Designing a minibinder against H/ACA ribonucleoprotein complex subunit 2 from Nosematidae

Target sequence: MEDGKYTPVGQEKNKKILEFITQMSKSKNVRKGVNETTKCINKGTAKLVVIAVDSEPQEITYSLPILCEDKGVPFIHIKSKIALGKSCFVERPVIACCINVLKDKEGLRIEDRIREIIN

Starting binder: SLDDRIYAFLESLPDERRDRYLDASKANPEEEIENPGEDDLGYYYFALRIMEVALRYAREHGMSRRMKRAIKKMIKKLRKAYKEAQ

Computed backbone of the complex, before any changes:
Amino acid sequence: MEDGKYTPVGQEKNKKILEFITQMSKSKNVRKGVNETTKCINKGTAKLVVIAVDSEPQEITYSLPILCEDKGVPFIHIKSKIALGKSCFVERPVIACCINVLKDKEGLRIEDRIREIIN
Amino acid sequence: SLDDRIYAFLESLPDERRDRYLDASKANPEEEIENPGEDDLGYYYFALRIMEVALRYAREHGMSRRMKRAIKKMIKKLRKAYKEAQ
């Protein structure tokens, strides 16, 4: 049983991811929730999946890495569902969200940004 | 394949975590469906694959009849939802 698949990124990258999600929320490129994230992955519009490790129970999010690996979608774990909720501009915790990009030109820029942030 | 990934994942979990995962996977989460119908097909398909692989795992590892019955019940619900979403 390897914890690396469910281990949150380090503090510096965690901060950068949250800032990126905040930017994407302002431009309406984020879908919130496990169900909505699952739909976006299956539809092929999810470009990055972000998962908080402090959900209760933590196991509720375990399906997302499986689907992401199957569909070739990058995913990343962050520390706090409360912080993710703030980045999504909601007054509730968010345990999973995705960057959902539907527009061609804007989408290509966002994909380049994602590659820079997760590398 | 997806089924193989799911089976390997179930094998990787300690018994207590596997039970919690299966209980959470059977939960009907509070749902805010923005685009019902079209997008639901992929969700139901993935959920259905998980439950069908879980049933196979449960049979092969002698899990309780209660657990197997709960998984079978969820499979029936998901098959109906998947058919209706088509």

Nothing here was measured experimentally; all structures and binding effects are computed predictions.

Step 1. The binder received Phe9Leu/Pro29Gln/Glu34Asp/Arg65Lys. Phe9 had rested against target Tyr62 and Ile66, Pro29 and Glu34 had grazed target Asn35 and Glu36 respectively, and Arg65 had no lasting contact. Predicted affinity was much lower. No reliable pose emerged, and the loss could not be assigned to one mutation.

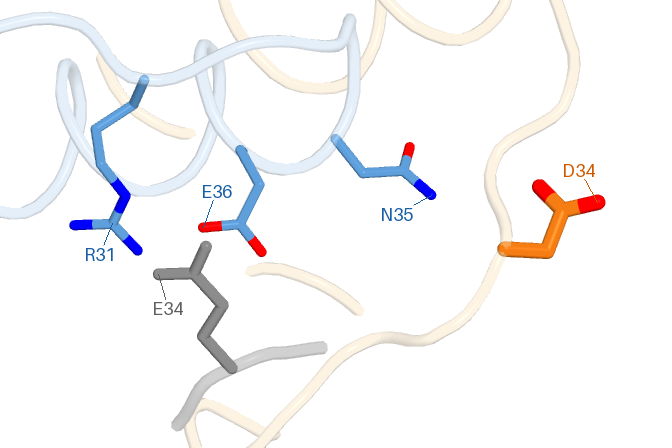
Glu34Asp overlaid on the earlier pose near target Arg31, Asn35 and Glu36, with the old side chain gray, the new one orange and target residues blue. Here and below, any dashes link polar atoms that lie close in one sampled model; the text counts only contacts that most of the models share.

Step 2. Arg5Asn/Leu13Met changed an arginine that lay against target Glu69 and Asp70, salt-bridging the former, and a loop leucine touching target Tyr62. The modelled interface deteriorated, and placement became uncertain. Removing a positive charge beside two acids may have contributed, but it was not tested alone.

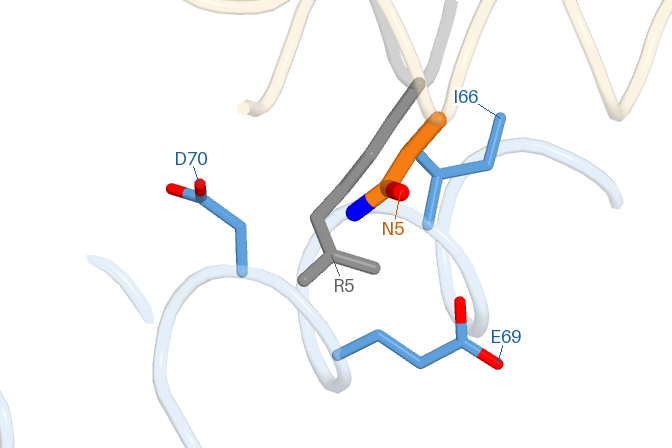
Arg5Asn near target Ile66, Glu69 and Asp70.

Step 3. In Pro14Phe/Asp40Gln, the loop proline had only brushed target Met1, while the aspartate in helix 3 had salt-bridged target Lys39. The pair was predicted to destabilize the complex severely, leaving no dependable pose. Either the lost charge pair or a less constrained loop could have been responsible.

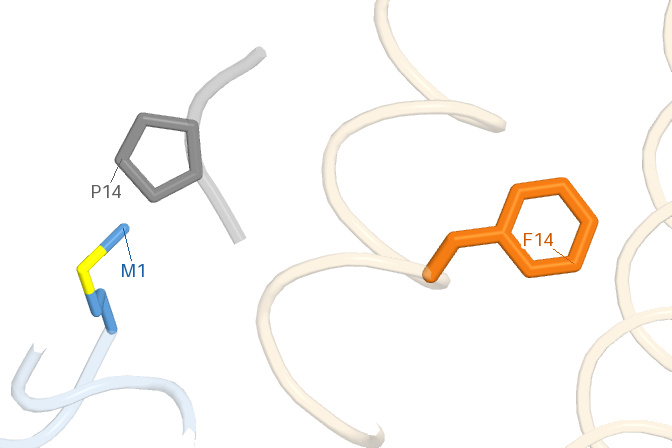
Pro14Phe overlaid on the earlier pose, with target Met1.

Step 4. Tyr43Val replaced a helix 3 ring that sat against target Asn35 and Thr38. This variant was predicted to bind far more weakly and could not be placed reliably. Valine was probably too short to cover that stretch of target helix, and its branched shape is also less suited to a helical backbone.

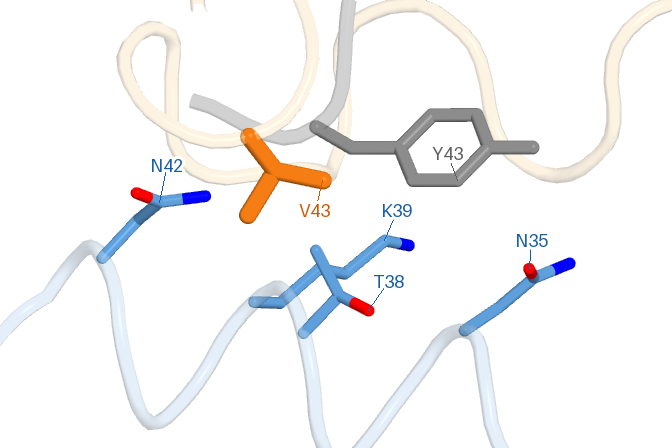
Tyr43Val overlaid on the earlier pose, with target Asn35, Thr38, Lys39 and Asn42.

Step 5. Phe9His altered the helix 1 residue contacting target Tyr62 and Ile66. The modelled interaction got much weaker, with no settled pose. Histidine kept a ring but added polar nitrogens, which likely suited this hydrophobic patch poorly.

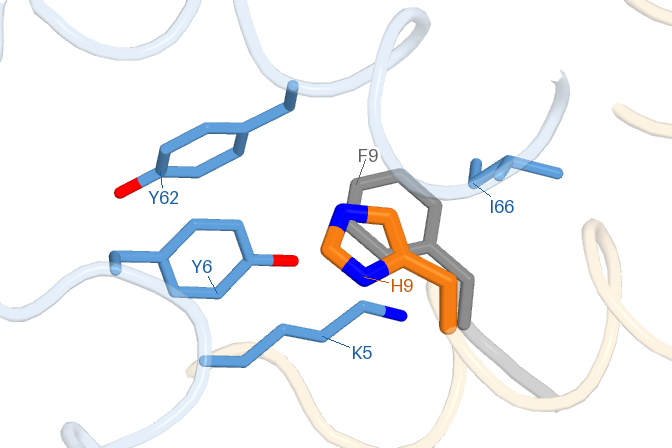
Phe9His overlaid on the earlier pose, with target Tyr62 and Ile66.

Step 6. Next came Arg17Gln/Asn28Leu/Glu32Asn/Arg56Lys. Arg17 had hydrogen-bonded to target Tyr62, Glu32 had skimmed target Glu36, and the other two had no steady partner. The modelled interface improved greatly, and this became the current lead. Gln17 now lay against target Glu59, Leu28 met target Ile60 and made a backbone hydrogen bond to target Asn35, and Asn32 hydrogen-bonded to target Lys39. Lys56 stayed out of contact. Added hydrophobic contact and one less acid near target Glu36 were plausible reasons, though no mutation was isolated.

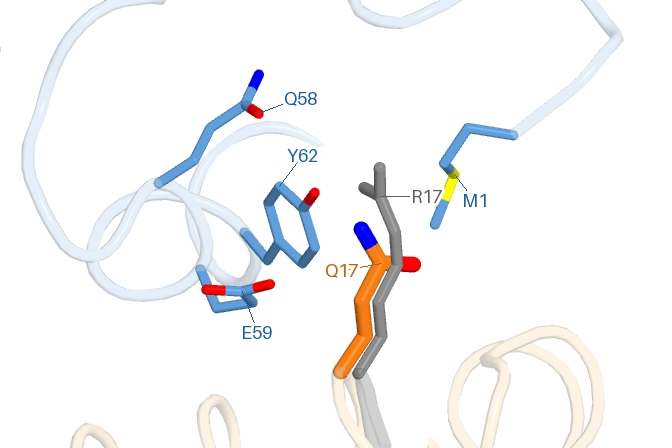
Arg17Gln near target Gln58, Glu59 and Tyr62.

Step 7. Glu31Ser/Asp39His/Asp40Glu/Phe46Met was applied to the new lead. Binder Asp39 and Asp40 had salt-bridged target Lys43 and Lys39 respectively, Phe46 had contacted target Thr38, Ser63 and Leu67, and Glu31 had grazed target Asn35. Predicted affinity was far lower, and the pose was unresolved. Disturbing both charge pairs and a broad aromatic contact together was probably too much.

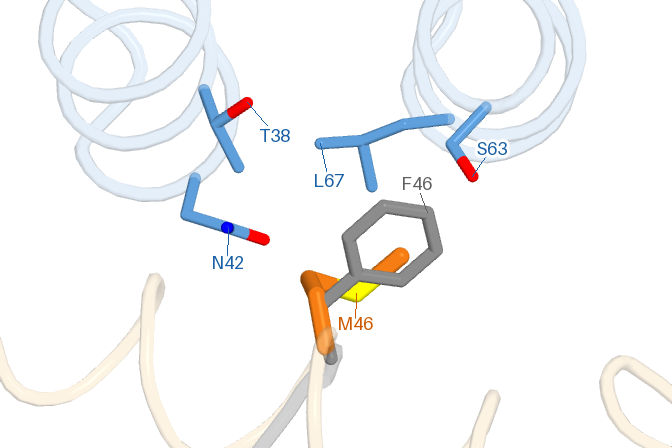
Phe46Met overlaid on the earlier pose, with target Thr38, Ser63 and Leu67.

Step 8. Glu84Ala changed a helix 4 residue with no regular target contact. It was predicted to destabilize the complex substantially. Ala84 made no contact either, yet binder Asn32 lost its hydrogen bond to target Lys39, and binder Phe46 drew away from target Thr38. The contacts did not explain how the effect travelled that far.

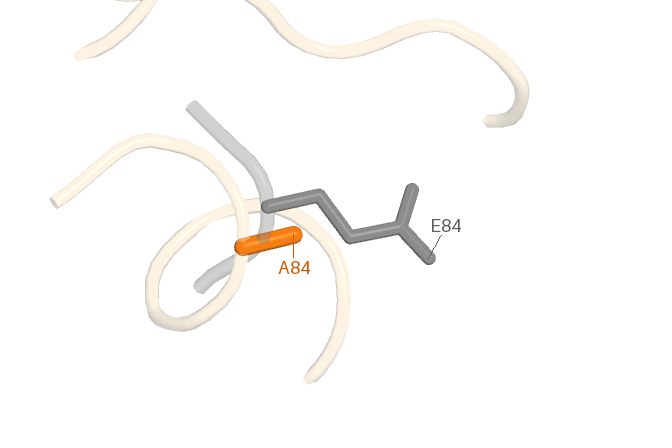
Glu84Ala, with no target residue close enough to draw.

Step 9. Leu13Phe/Arg20Ile replaced the leucine beside target Tyr62 and the helix 2 arginine that leaned on and salt-bridged target Glu59. The modelled interaction got much weaker, and no trustworthy pose remained. Isoleucine could not pair with the acid, and phenylalanine may have crowded the loop.

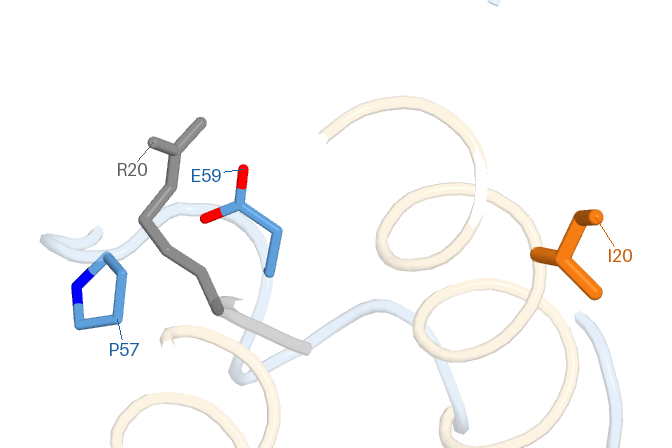
Arg20Ile overlaid on the earlier pose, with target Pro57 and Glu59.

Step 10. The mutations were Phe9Leu/Ser25Asn/Ala27Glu/Gly42Ser. Phe9 had covered target Tyr62 and Ile66, Ser25 had brushed target Ser63, Ala27 had no steady partner, and Gly42 had made a backbone hydrogen bond to target Asn42. The modelled interface deteriorated sharply. Leu9 and Ser42 kept the old contacts, but binder Leu28 lost target Asn35 and Ile60, and binder Asn32 lost target Lys39. Binder Glu38 gained a salt bridge to target Arg31 while approaching the like-charged target Glu36. A shift of helix 2 may have caused the damage.

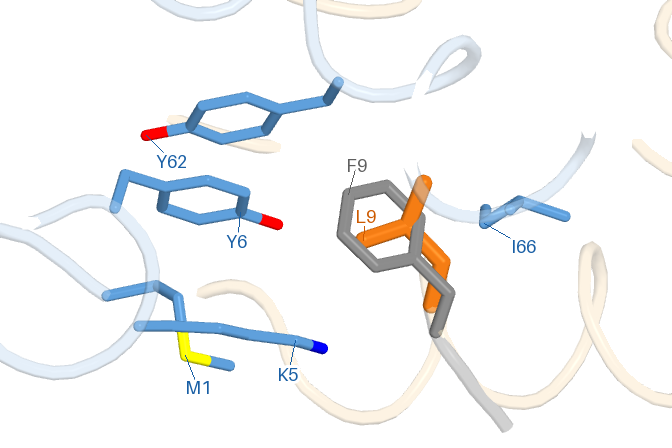
Phe9Leu near target Tyr6, Tyr62 and Ile66.

Step 11. Arg5Lys/Tyr43Phe followed. Arg5 had been salt-bridging target Glu69 and Asp70, while Tyr43 lay along target Asn35, Thr38 and Lys39 and hydrogen-bonded to Asn35. The variant was predicted to bind more tightly and became the current lead. Lys5 held only target Asp70, and Phe43 kept the ring's packing without the hydrogen bond. The hydroxyl therefore seemed dispensable, although the contacts did not account for the gain.

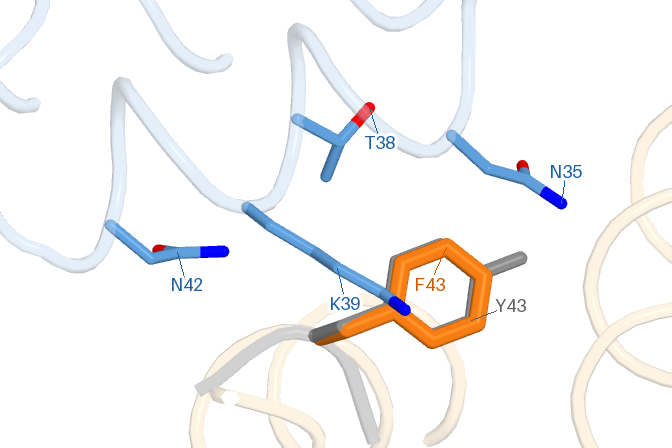
Tyr43Phe near target Asn35, Thr38, Lys39 and Asn42.

Step 12. Lys5Ile/Glu38Asp/Asp39Ile/Phe43Ala involved the salt bridges from Lys5 to target Asp70 and from Asp39 to target Lys43. Glu38 had only skimmed target Lys39, whereas Phe43 had spanned target Asn35, Thr38 and Lys39. Predicted affinity was much lower, with no credible pose. Losing the ring fitted the valine result in step 4, but two charge pairs were removed with it.

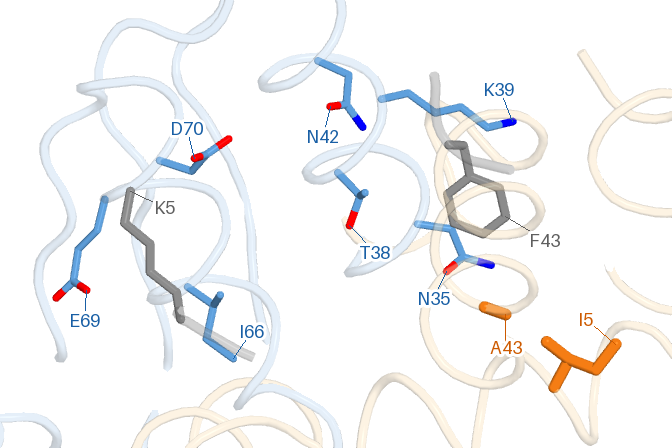
Phe43Ala and Lys5Ile overlaid on the earlier pose, with target Asn35, Thr38, Lys39, Glu69 and Asp70.

Step 13. Phe9Leu was tried alone, at the contact with target Tyr62 and Ile66. It was predicted to stabilize the complex and was carried into the current lead. Leu9 retained both partners, binder Gln17 gained a hydrogen bond to target Tyr62, and binder Arg20 reached target Pro57. Meanwhile binder Lys5 let go of target Asp70, and binder Tyr21 stopped packing against target Ser63. A smaller but still nonpolar side chain may have let the helices settle better. This suggested that the losses in steps 1 and 10 came from the accompanying mutations or the different background.

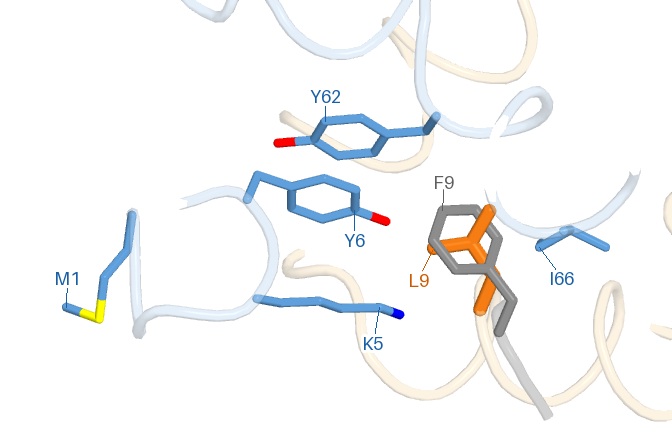
Phe9Leu near target Tyr6, Tyr62 and Ile66.

Step 14. Leu28Phe enlarged a helix 2 residue that nestled against target Val34, Asn35 and Ile60, with a backbone hydrogen bond to Asn35. The modelled interaction got weaker. Phe28 kept only the contact with target Val34, so the rigid ring probably fitted this spot less well than leucine.

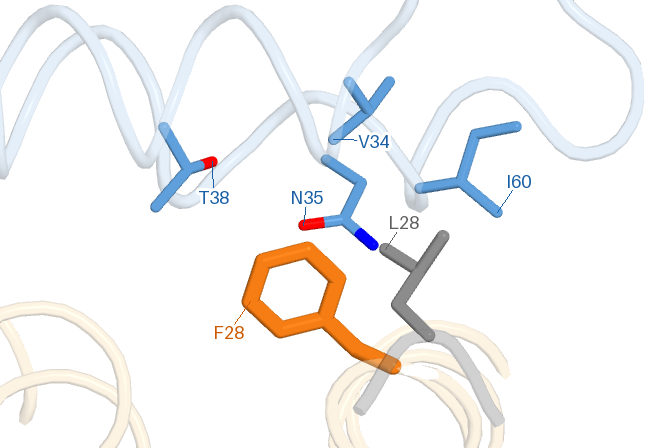
Leu28Phe near target Val34, Asn35, Thr38 and Ile60.

Step 15. Before Glu31Gln/Asn32Gly/Gly42Asp/Phe43Tyr, Glu31 had brushed target Asn35, Asn32 had hydrogen-bonded to target Lys39, and the Gly42 backbone to target Asn42. Phe43 had covered target Asn35, Thr38 and Lys39. The variant was predicted to bind far more weakly. Tyr43 kept that packing and regained its hydrogen bond, but Gln31 and Gly32 had no steady partners, and Asp42 touched target Asn42 without the backbone bond. Since earlier leads had carried Tyr43, the lost bonds at positions 32 and 42 were likelier causes.

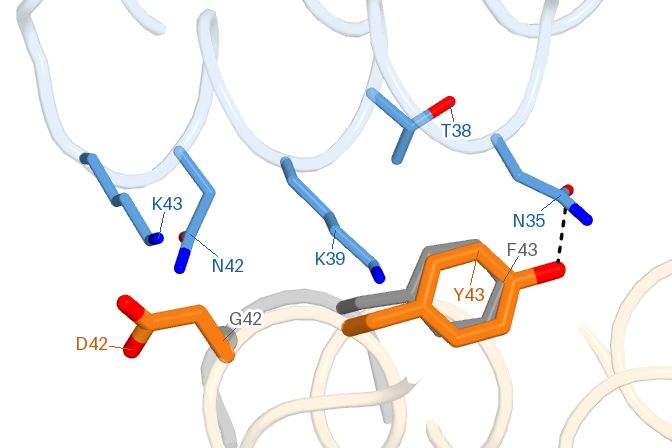
Phe43Tyr and Gly42Asp near target Asn35, Thr38, Lys39 and Asn42.

Step 16. Lys5Arg/Leu13Val changed a lysine now only grazing target Ile66, Glu69 and Asp70, along with the leucine on target Tyr62. The modelled interface deteriorated badly, and the binder had no reliable placement. Arginine had been tolerated in earlier leads, which pointed tentatively to valine fitting poorly at position 13.

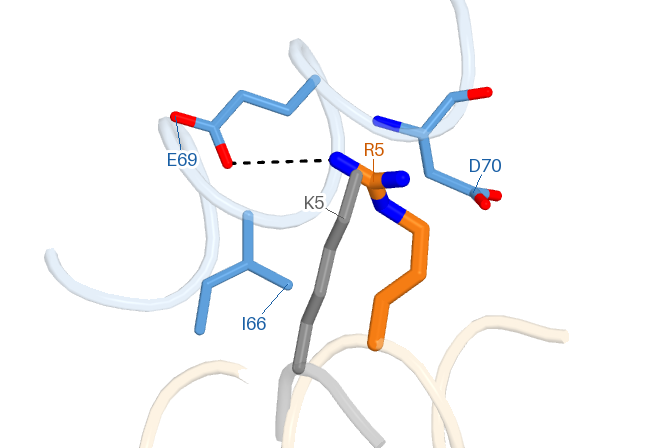
Lys5Arg near target Ile66, Glu69 and Asp70.

Step 17. Ala54Gly removed a methyl group from a helix 3 position with no lasting target contact. Predicted affinity was essentially unchanged, and the current lead was kept. Gly54 also stayed clear of the target, consistent with a minor role in the interface.

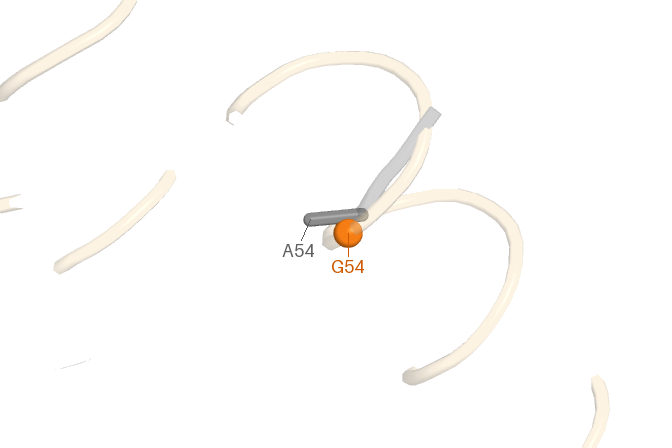
Ala54Gly, with no target residue close enough to draw.

Step 18. Leu2Val/Arg20Glu/Asn32Glu/Gly42Glu altered four contacts. Leu2 had touched target Asp70, Arg20 had lain against target Pro57 and salt-bridged target Glu59, and Asn32 and Gly42 had hydrogen-bonded to target Lys39 and Asn42 respectively. The set was predicted to destabilize the complex heavily, and no clear pose was found. Placing an acid opposite target Glu59 probably turned attraction into repulsion, though the other mutations may have contributed.

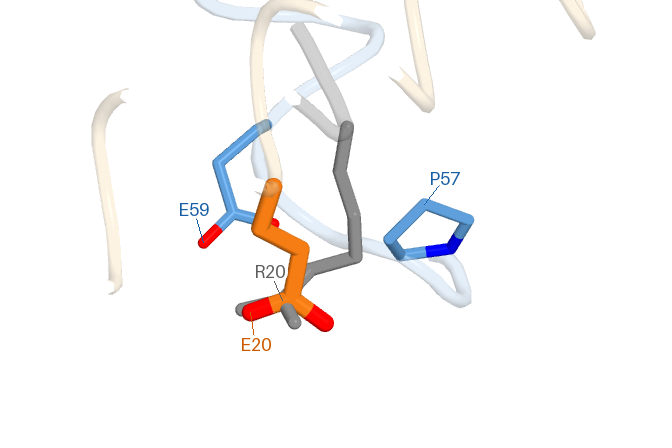
Arg20Glu near target Pro57 and Glu59.

The best design was the lead from step 13, carrying Arg5Lys/Phe9Leu/Arg17Gln/Asn28Leu/Glu32Asn/Tyr43Phe/Arg56Lys. It was predicted to bind much more tightly than the starting binder, with a confidently modelled interface.

Final binder: SLDDKIYALLESLPDEQRDRYLDASKALPEENIENPGEDDLGFYYFALRIMEVALKYAREHGMSRRMKRAIKKMIKKLRKAYKEAQ

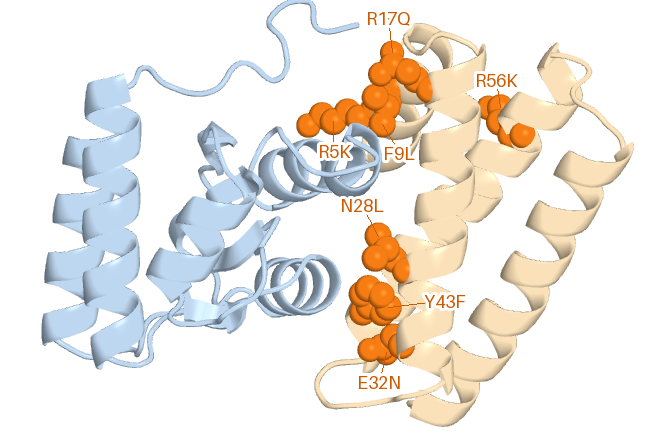
The whole final complex, with the target pale blue, the binder pale orange and side chains that differ from the start as orange spheres.

For this target, the predictions favored hydrophobic side chains of the right size. Binder Leu9 covered target Tyr62 and Ile66, Leu13 adjoined Tyr62, and Leu28 fitted against target Val34, Asn35 and Ile60. Binder position 43 preferred an aromatic ring along target Asn35, Thr38 and Lys39, while Phe46 spanned target Thr38, Ser63 and Leu67.

Around these, the favored designs kept complementary charges: binder Arg20 opposite target Glu59, and binder Asp39 and Asp40 opposite target Lys43 and Lys39. In the best design, hydrogen bonds ran from binder Gln17 to target Glu59 and Tyr62, binder Tyr21 to target Ser63, binder Asn32 to target Lys39, and binder Gly42 to target Asn42. Support for these polar positions was less direct, because none was mutated alone.

The single mutations argued against histidine at binder position 9, phenylalanine at 28, valine at 43 and, despite its distance from the target, alanine at 84. More tentatively, the predictions favored leaving Leu13, Gly42 and the three salt bridges alone, since every combination that changed one of them fared worse.